Student: How does the starting design sit on its target?

The target is a bacterial mRNA interferase: MLRGQIWLYRADPTVGDEIGKTRPCVIVSNDEIGVLRLKVVVPITGWSDVFAKIPWMVRIEPTSENGLSKLSVADGFQVRSVSEQRLIKQVGTVSEETIQELGLALAVVLNI

The binder is a nanobody, numbered sequentially along its chain: QVQLVESGGGLVQAGGSLRLSCTASGRSASTLDMAWFRQAPGKEREFLATVYAIDGKTYYMDSVKGRFTISRDKGKNTVYLQMDSLKPEDTAVYYCTADHDDTHVADYWGQGTQVTVSS

Folding the sequences together gives this model.
Amino acid sequence: MLRGQIWLYRADPTVGDEIGKTRPCVIVSNDEIGVLRLKVVVPITGWSDVFAKIPWMVRIEPTSENGLSKLSVADGFQVRSVSEQRLIKQVGTVSEETIQELGLALAVVLNI
Amino acid sequence: QVQLVESGGGLVQAGGSLRLSCTASGRSASTLDMAWFRQAPGKEREFLATVYAIDGKTYYMDSVKGRFTISRDKGKNTVYLQMDSLKPEDTAVYYCTADHDDTHVADYWGQGTQVTVSS
């Protein structure tokens, strides 16, 4: 489980507007942090054109490397610390460009 | 439990048109998102287009937008790829895929159908 990998994760139980179900996510946490069995993840959902202007929504096009099967978006506002036990299986890996865009998206979400 | 069968591939001259079909069998495909990929010789597999099951919305890669149209029949067991203004670089094996909603991982792949565009 490494930064930049896409994993299927079990999001439920969730509350309110939290993204639920079993979905892909991108691991964004620093690999050097290993005291607890946690990862920080950004959930992936389906793409919509309304997301194109939202600065914390990162478009991900399917590639052989990322293992996705349809146009998708990583929602930086749904960033979440999760137990490694929620991570089911690796789907693939995002590009270096995508991980940098996620960093910018999280900077927007966190006002840093 | 879903099997996908592509059909409609063949040889066509540049500038021509071709319509691919993909029929799902075994279970209703009405709840699955469906997509088309292609793989040209010596190249990596390329995503082309998707149709979402819940709202029927379609999305395309720029390389095919305006030339290719993905659609789905009323019974939702068959998806189509209408390919117009074909070019020699569209020569590839075309694959249909389906996935359960939310996972974005193709659970089912067809065997592929060959499309050859001659100049």
């Amino acid at each position: 489980m490494l930064r930049g990998q896409i994993w299927l994760y079990r999001a439920d139980p969730t509350v309110g507007d939290e993204i639920g179900k079993t979905r892909p996510c991108v691991i964004v946490s620093n690999d050097e942090i290993g005291v607890l069995r946690l990862k920080v993840v950004v959930p992936i959902t389906g793409w919509s054109d309304v997301f194109a202007k939202i600065p914390w929504m990162v478009r991900i096009e399917p590639t052989s490397e990322n293992g996705l099967s349809k146009l998708s978006v990583a929602d930086g506002f749904q960033v979440r610390s999760v137990s490694e036990q929620r991570l089911i299986k690796q789907v693939g890996t995002v590009s270096e460009e995508t991980i940098q865009e996620l960093g910018l998206a999280l900077a927007v979400v966190l006002n840093i | 439990q879903v099997q996908l069968v592509e059909s409609g591939g063949g040889l066509v001259q540049a500038g021509g048109s071709l319509r691919l079909s993909c029929t799902a069998s075994g279970r209703s495909a009405s709840t699955l998102d469906m997509a088309w990929f292609r793989q040209a010789p010596g190249k990596e597999r390329e995503f082309l287009a998707t149709v979402y099951a819940i709202d029927g919305k379609t999305y395309y890669m720029d390389s095919v937008k305006g030339r290719f149209t993905i659609s789905r029949d009323k019974g939702k067991n068959t998806v189509y790829l209408q390919m117009d203004s074909l070019k020699p670089e569209d020569t590839a094996v075309y694959y249909c895929t389906a996935d359960h909603d939310d996972t974005h991982v193709a659970d089912y792949w067809g065997q592929g159908t060959q499309v050859t565009v001659s100049s």

Tutor: It surrounds the target's Lys70, which forms salt bridges with binder Asp33 and Asp99 and lies against Phe47, Thr50 and Tyr52. In CDR3, Asp102 pairs with target Lys21 and Arg23, while residues 104 to 106 hydrogen-bond through their backbone to target Ser69. All structures and binding outcomes here are computed predictions, not measurements.

Student: Is D102G+V105Y a gain or a loss for binding?

Tutor: A predicted loss, so the starting design remains the incumbent. Tyr105 adds a hydrogen bond to target Lys89, but Gly102 gives up the salt bridges to target Lys21 and Arg23. Binder Tyr52 also loses its bond to the target's Trp47 backbone. Neither mutation can be blamed alone.

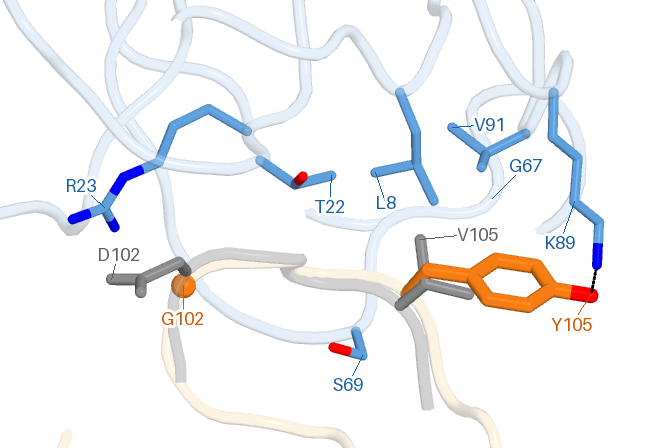
D102G+V105Y near target Arg23, Ser69 and Lys89, with old side chains gray, new ones orange and target residues blue. Throughout, dashed lines are the polar contacts of just the one model drawn; some don't hold up in repeat predictions, and the text doesn't count them.

Student: Does Y59H+T103S make a better or a worse binder?

Tutor: Neither; it is predicted to stay comparable and is set aside. In CDR2, His59 keeps the tyrosine's contacts with target Trp47 and Leu71 but loses Ser48. Ser103, like the threonine, only grazes the target.

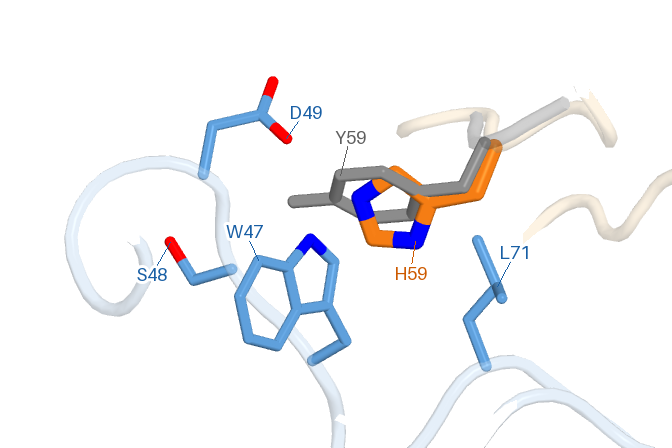
Y59H beside target Trp47, Ser48 and Leu71.

Student: Does D33L+T103F make it stickier?

Tutor: No, it is predicted to be far less sticky, with no reliable placement on the target. Leucine cannot replace Asp33's salt bridge to target Lys70, and phenylalanine may crowd a spot that threonine only brushed.

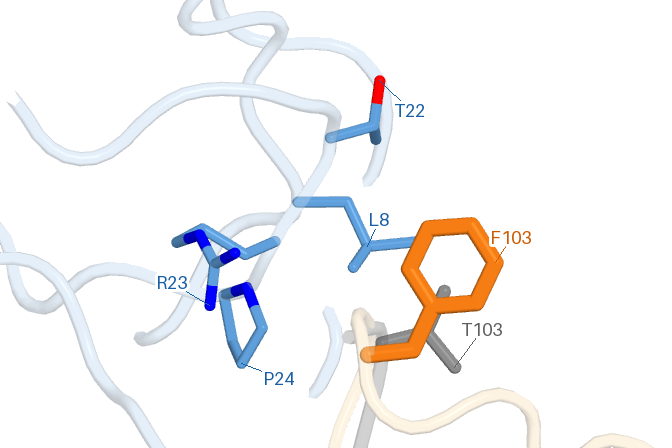
T103F near target Leu8, Thr22 and Pro24.

Student: Is H104P bad news for binding?

Tutor: The prediction is neutral, so the incumbent stays. Proline loses histidine's hydrogen bond to target Ser72, but keeps the backbone bonds to Ser69 and adds contact with Ile44. Binder Asp102 gains backbone bonds to target Thr45 and Gly46. These changes may roughly cancel.

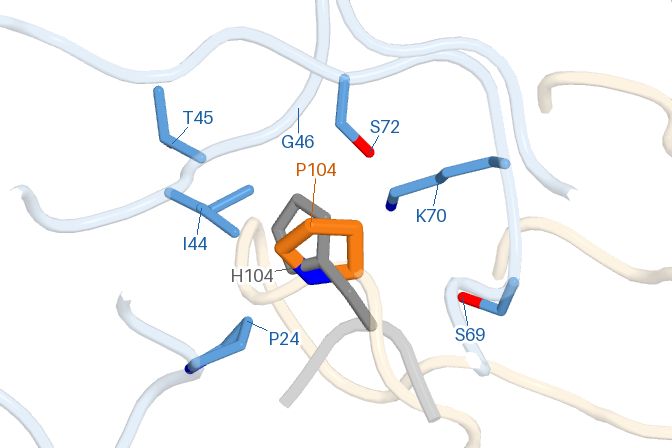
H104P among target Pro24, Ile44, Thr45 and Ser72.

Student: Is D102G+H104P enhancing, neutral or detrimental?

Tutor: Enhancing, as modelled, and it becomes the incumbent. Pro104 again nestles against target Ile44 and Thr45. Gly102 surrenders its salt bridges, while binder Asp101 comes up against target Lys21. Since proline alone is neutral, glycine makes the difference in this setting, perhaps by letting the loop relax around the rigid ring.

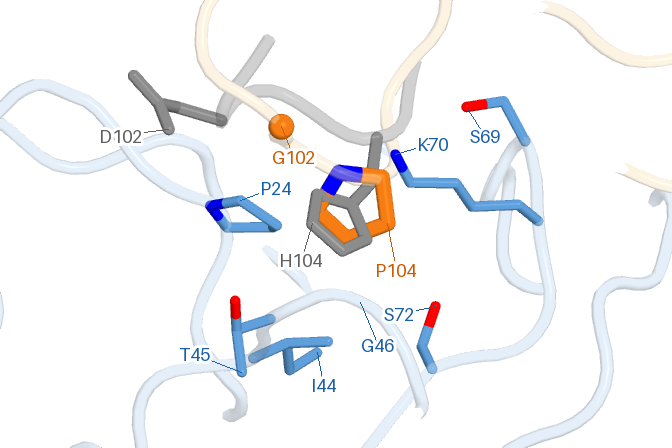
D102G+H104P near target Ile44, Thr45, Gly46 and Lys70.

Student: Would D101T bind better or worse than the incumbent?

Tutor: Far worse in the prediction, which finds no dependable bound arrangement. Asp101 forms a salt bridge with target Lys21, and neutral threonine cannot. That charge may matter especially now that position 102 has none.

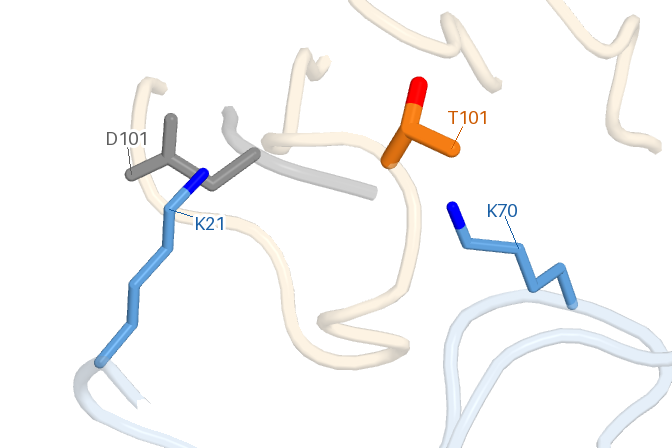
D101T near target Lys21 and Lys70.

Student: Is D101P+G102D a gain or a loss?

Tutor: A computed loss. Asp102 takes over the salt bridge to target Lys21, and Pro101 makes a backbone bond to target Lys70. However, binder Tyr52 and Tyr59 lose their hold on target Trp47. Moving the acid along the loop, with a proline in its place, seems an unequal trade.

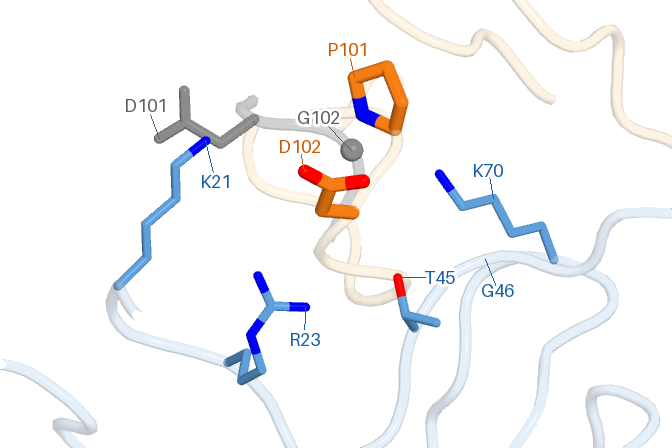
D101P+G102D near target Lys21, Arg23 and Thr45.

Student: Does V105Q give a better or a worse binder?

Tutor: A far worse one is predicted, and its placement is uncertain. Val105 rests against target Pro24 and Val91, a nonpolar patch that probably offers little to a flexible, polar glutamine.

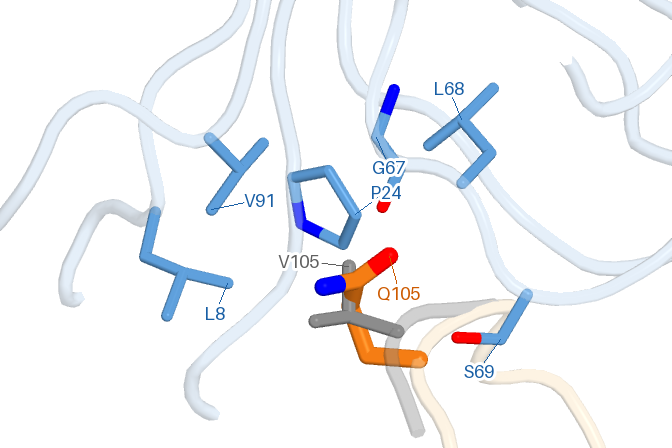
V105Q near target Pro24 and Val91.

Student: Is D99I+T103D any stickier?

Tutor: No, it is expected to be much less sticky, and no convincing complex emerges. Isoleucine removes Asp99's salt bridge to target Lys70. An aspartate replacing Thr103 beside target Arg23 sounds complementary, but the pair fails, and their effects cannot be separated.

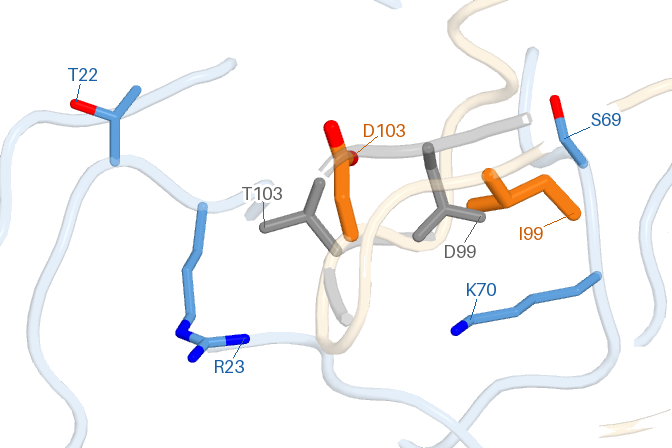
D99I+T103D near target Arg23 and Lys70.

Student: Is V105Y bad news?

Tutor: No, good news: predicted binding rises, making this the incumbent. Tyrosine keeps valine's contacts with target Pro24, Val91 and Ser69, extends to Leu8, and hydrogen-bonds to Lys89. Its ring plausibly covers the nonpolar patch while its hydroxyl serves the polar rim. This mutant differs from the unsuccessful first one only by Pro104, so context matters.

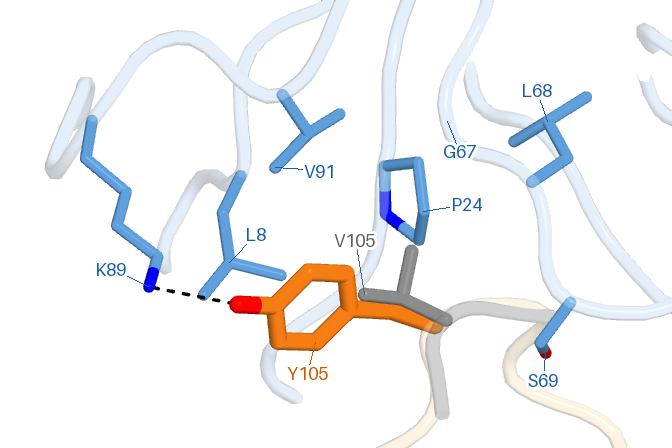
V105Y among target Leu8, Pro24, Lys89 and Val91.

Student: How would you classify D33G+Y52E?

Tutor: Strongly detrimental, by prediction. Glu52 forms a salt bridge with target Lys70, but Gly33 abandons one. Tyr52's contact with target Gly46 and its bond to the Trp47 backbone also go. Apparently a relocated charge does not make up for the original aspartate and ring together.

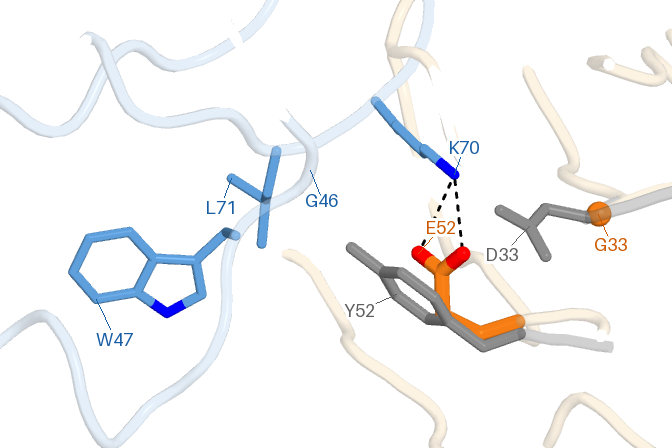
D33G+Y52E near target Gly46, Trp47 and Lys70.

Student: Would G102E bind better or worse than the incumbent?

Tutor: It is modelled as far worse. Where glycine hardly meets the target, glutamate gains salt bridges to Lys21 and Arg23 and backbone bonds to Arg23 and Thr45. Binder framework residues Glu44 and Phe47 lose contacts with target Ser64 and Leu71, respectively, but the contacts do not really explain so large a drop.

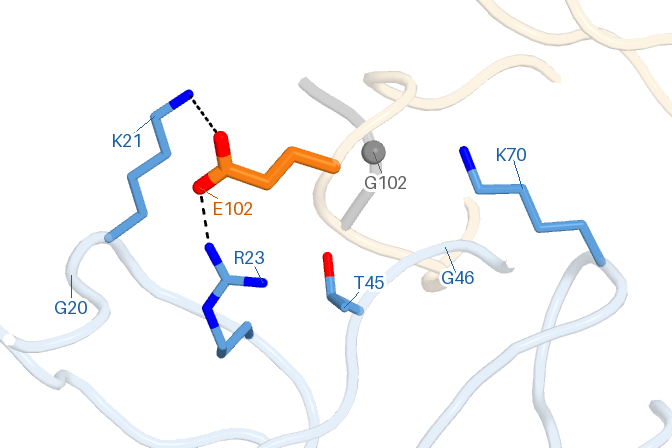
G102E near target Lys21, Arg23 and Thr45.

Student: Is Y59R+Y105N a gain or a loss?

Tutor: A large predicted loss, without a trustworthy binding geometry. Two rings go at once: Tyr59, which lies along target Trp47, Ser48 and Asp49, and Tyr105, which covers the patch around target Val91. The polar replacements probably fit these surfaces less well, though either could be responsible.

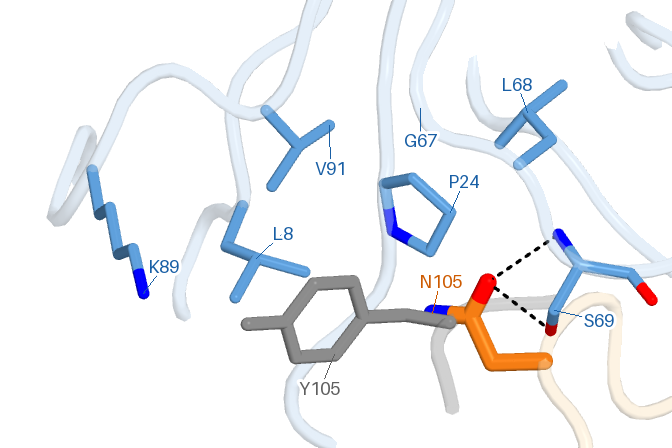
Y105N near target Leu8, Lys89 and Val91.

Student: Does D99F+D101G make a better or a worse binder?

Tutor: A much worse one, as computed, with no settled position on the target. The mutant loses Asp99's salt bridge to target Lys70 and Asp101's to target Lys21, likely leaving CDR3 poorly matched to this positive surface.

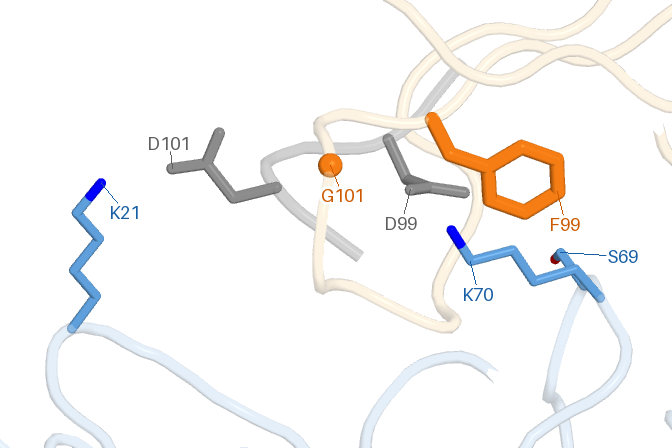
D99F+D101G near target Lys21 and Lys70.

Student: Does D101F+Y105K make it stickier?

Tutor: No, the prediction is far less sticky, and the docking is unreliable. Phe101 cannot pair with target Lys21 as aspartate does, and Lys105 would bring positive charge toward target Lys89, where tyrosine makes a hydrogen bond.

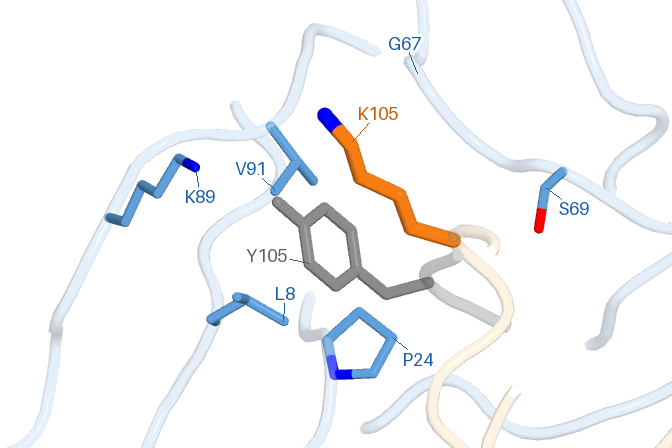
Y105K near target Pro24, Lys89 and Val91.

Student: Is G102Y+A106L bad news?

Tutor: Yes, predicted binding suffers badly, and no credible complex forms. Gly102 sits near target Thr45 and Gly46, while Ala106 bonds to target Ser69 through its backbone. Both side chains become much larger, so crowding at either site is plausible.

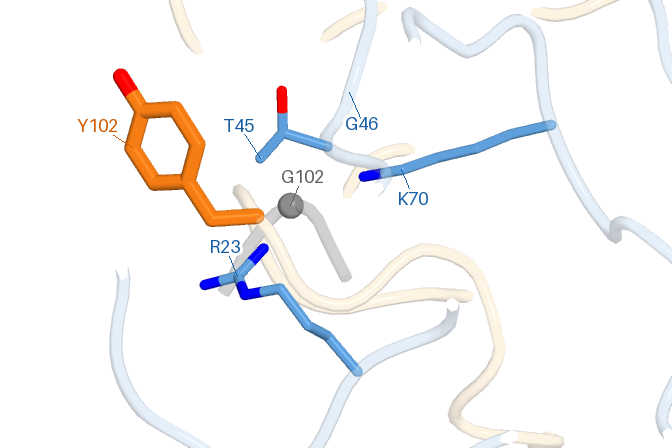
G102Y near target Arg23, Thr45 and Gly46.

Student: Is P104Y+Y105I enhancing, neutral or detrimental?

Tutor: Heavily detrimental in the model, although the backbone bonds to target Ser69 survive. Tyr104 gains a bond to the target's Gly46 backbone but loses proline's contacts with Ile44 and Ser72. Ile105 still touches target Leu8 and Val91 but lets go of Pro24 and Lys89. The fit seems to favor a compact residue followed by a large ring, rather than the reverse.

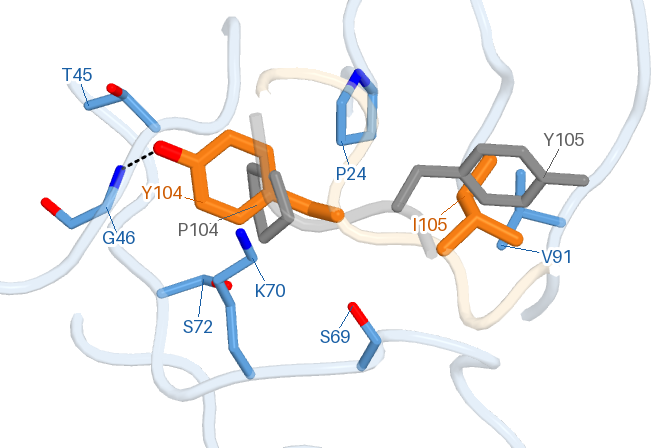
P104Y+Y105I near target Pro24, Gly46, Ser72 and Val91.

Student: Would Y105K alone bind better or worse than the incumbent?

Tutor: Far worse, the prediction says, with no well-defined placement. So lysine is damaging even with Asp101 intact. It probably covers target Leu8, Pro24 and Val91 less well than tyrosine, and may be repelled by Lys89.

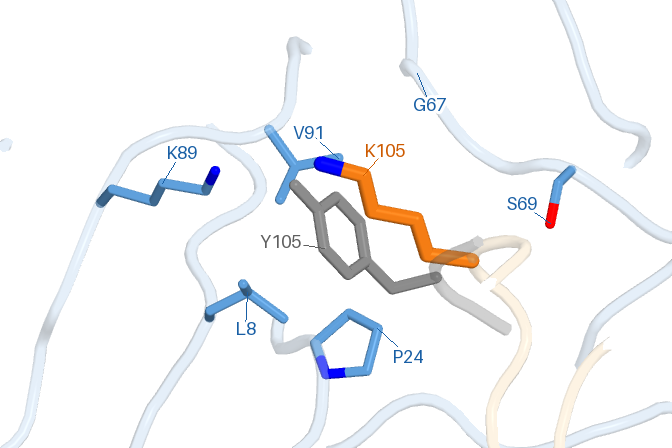
Y105K beside target Leu8, Pro24 and Lys89.

Student: Is L32Y+G102N a gain or a loss?

Tutor: A predicted gain, and the new incumbent. Where glycine makes only glancing contact, Asn102 hydrogen-bonds to target Arg23, Thr45, Gly46 and Lys70 through its backbone and side chain. A small neutral amide can donate and accept bonds, which may suit this spot better than an acid. Position 32 in CDR1 makes no stable target contact before or after, but an indirect contribution from Tyr32 cannot be excluded.

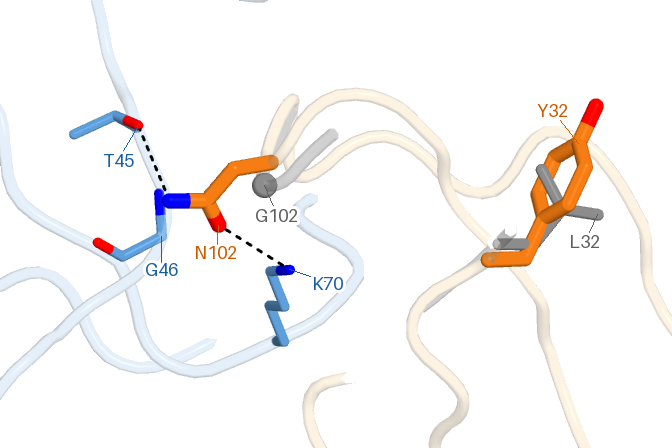
L32Y+G102N, with target Thr45, Gly46 and Lys70.

Student: Which design is best overall?

Tutor: That last mutant, L32Y+D102N+H104P+V105Y relative to the start. It is predicted to bind far better than the starting design, with a confidently modelled interface.

Its sequence is: QVQLVESGGGLVQAGGSLRLSCTASGRSASTYDMAWFRQAPGKEREFLATVYAIDGKTYYMDSVKGRFTISRDKGKNTVYLQMDSLKPEDTAVYYCTADHDNTPYADYWGQGTQVTVSS

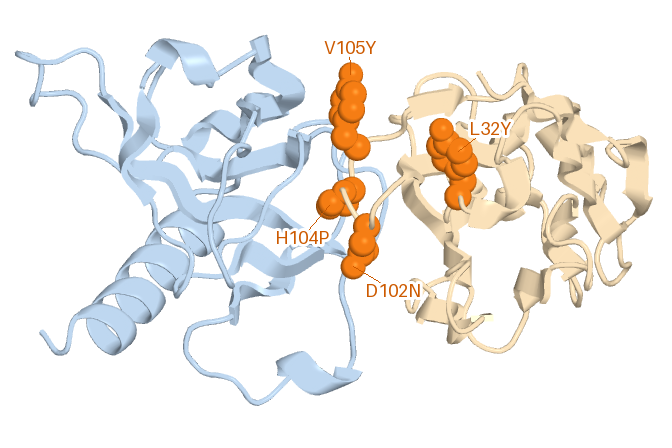
The final complex, with the target pale blue, the binder pale orange and side chains that differ from the start as orange spheres.

Student: So what does this target want from a binder?

Tutor: The predictions favor acids at binder positions 33 and 99 around target Lys70, although each is changed only alongside another mutation. The case for Asp101, beside target Lys21, is more direct. Tyr52 and Tyr59 line the target's Trp47 region, supported by framework contacts nearby.

Along CDR3, they favor glycine at 102 or, together with Tyr32, asparagine. Compact Pro104 works in combination with those, and Tyr105 spans the nonpolar patch to reach target Lys89. Residues 104 to 106 should keep their backbone bonds to target Ser69.

They disfavor removing those aspartates, putting glutamate at 102, or putting glutamine or lysine at 105. Bulky residues at 102, 103, 104 and 106 are suspect, though that evidence comes only from paired mutations. Even on this positive surface, extra salt bridges do not guarantee better predicted binding.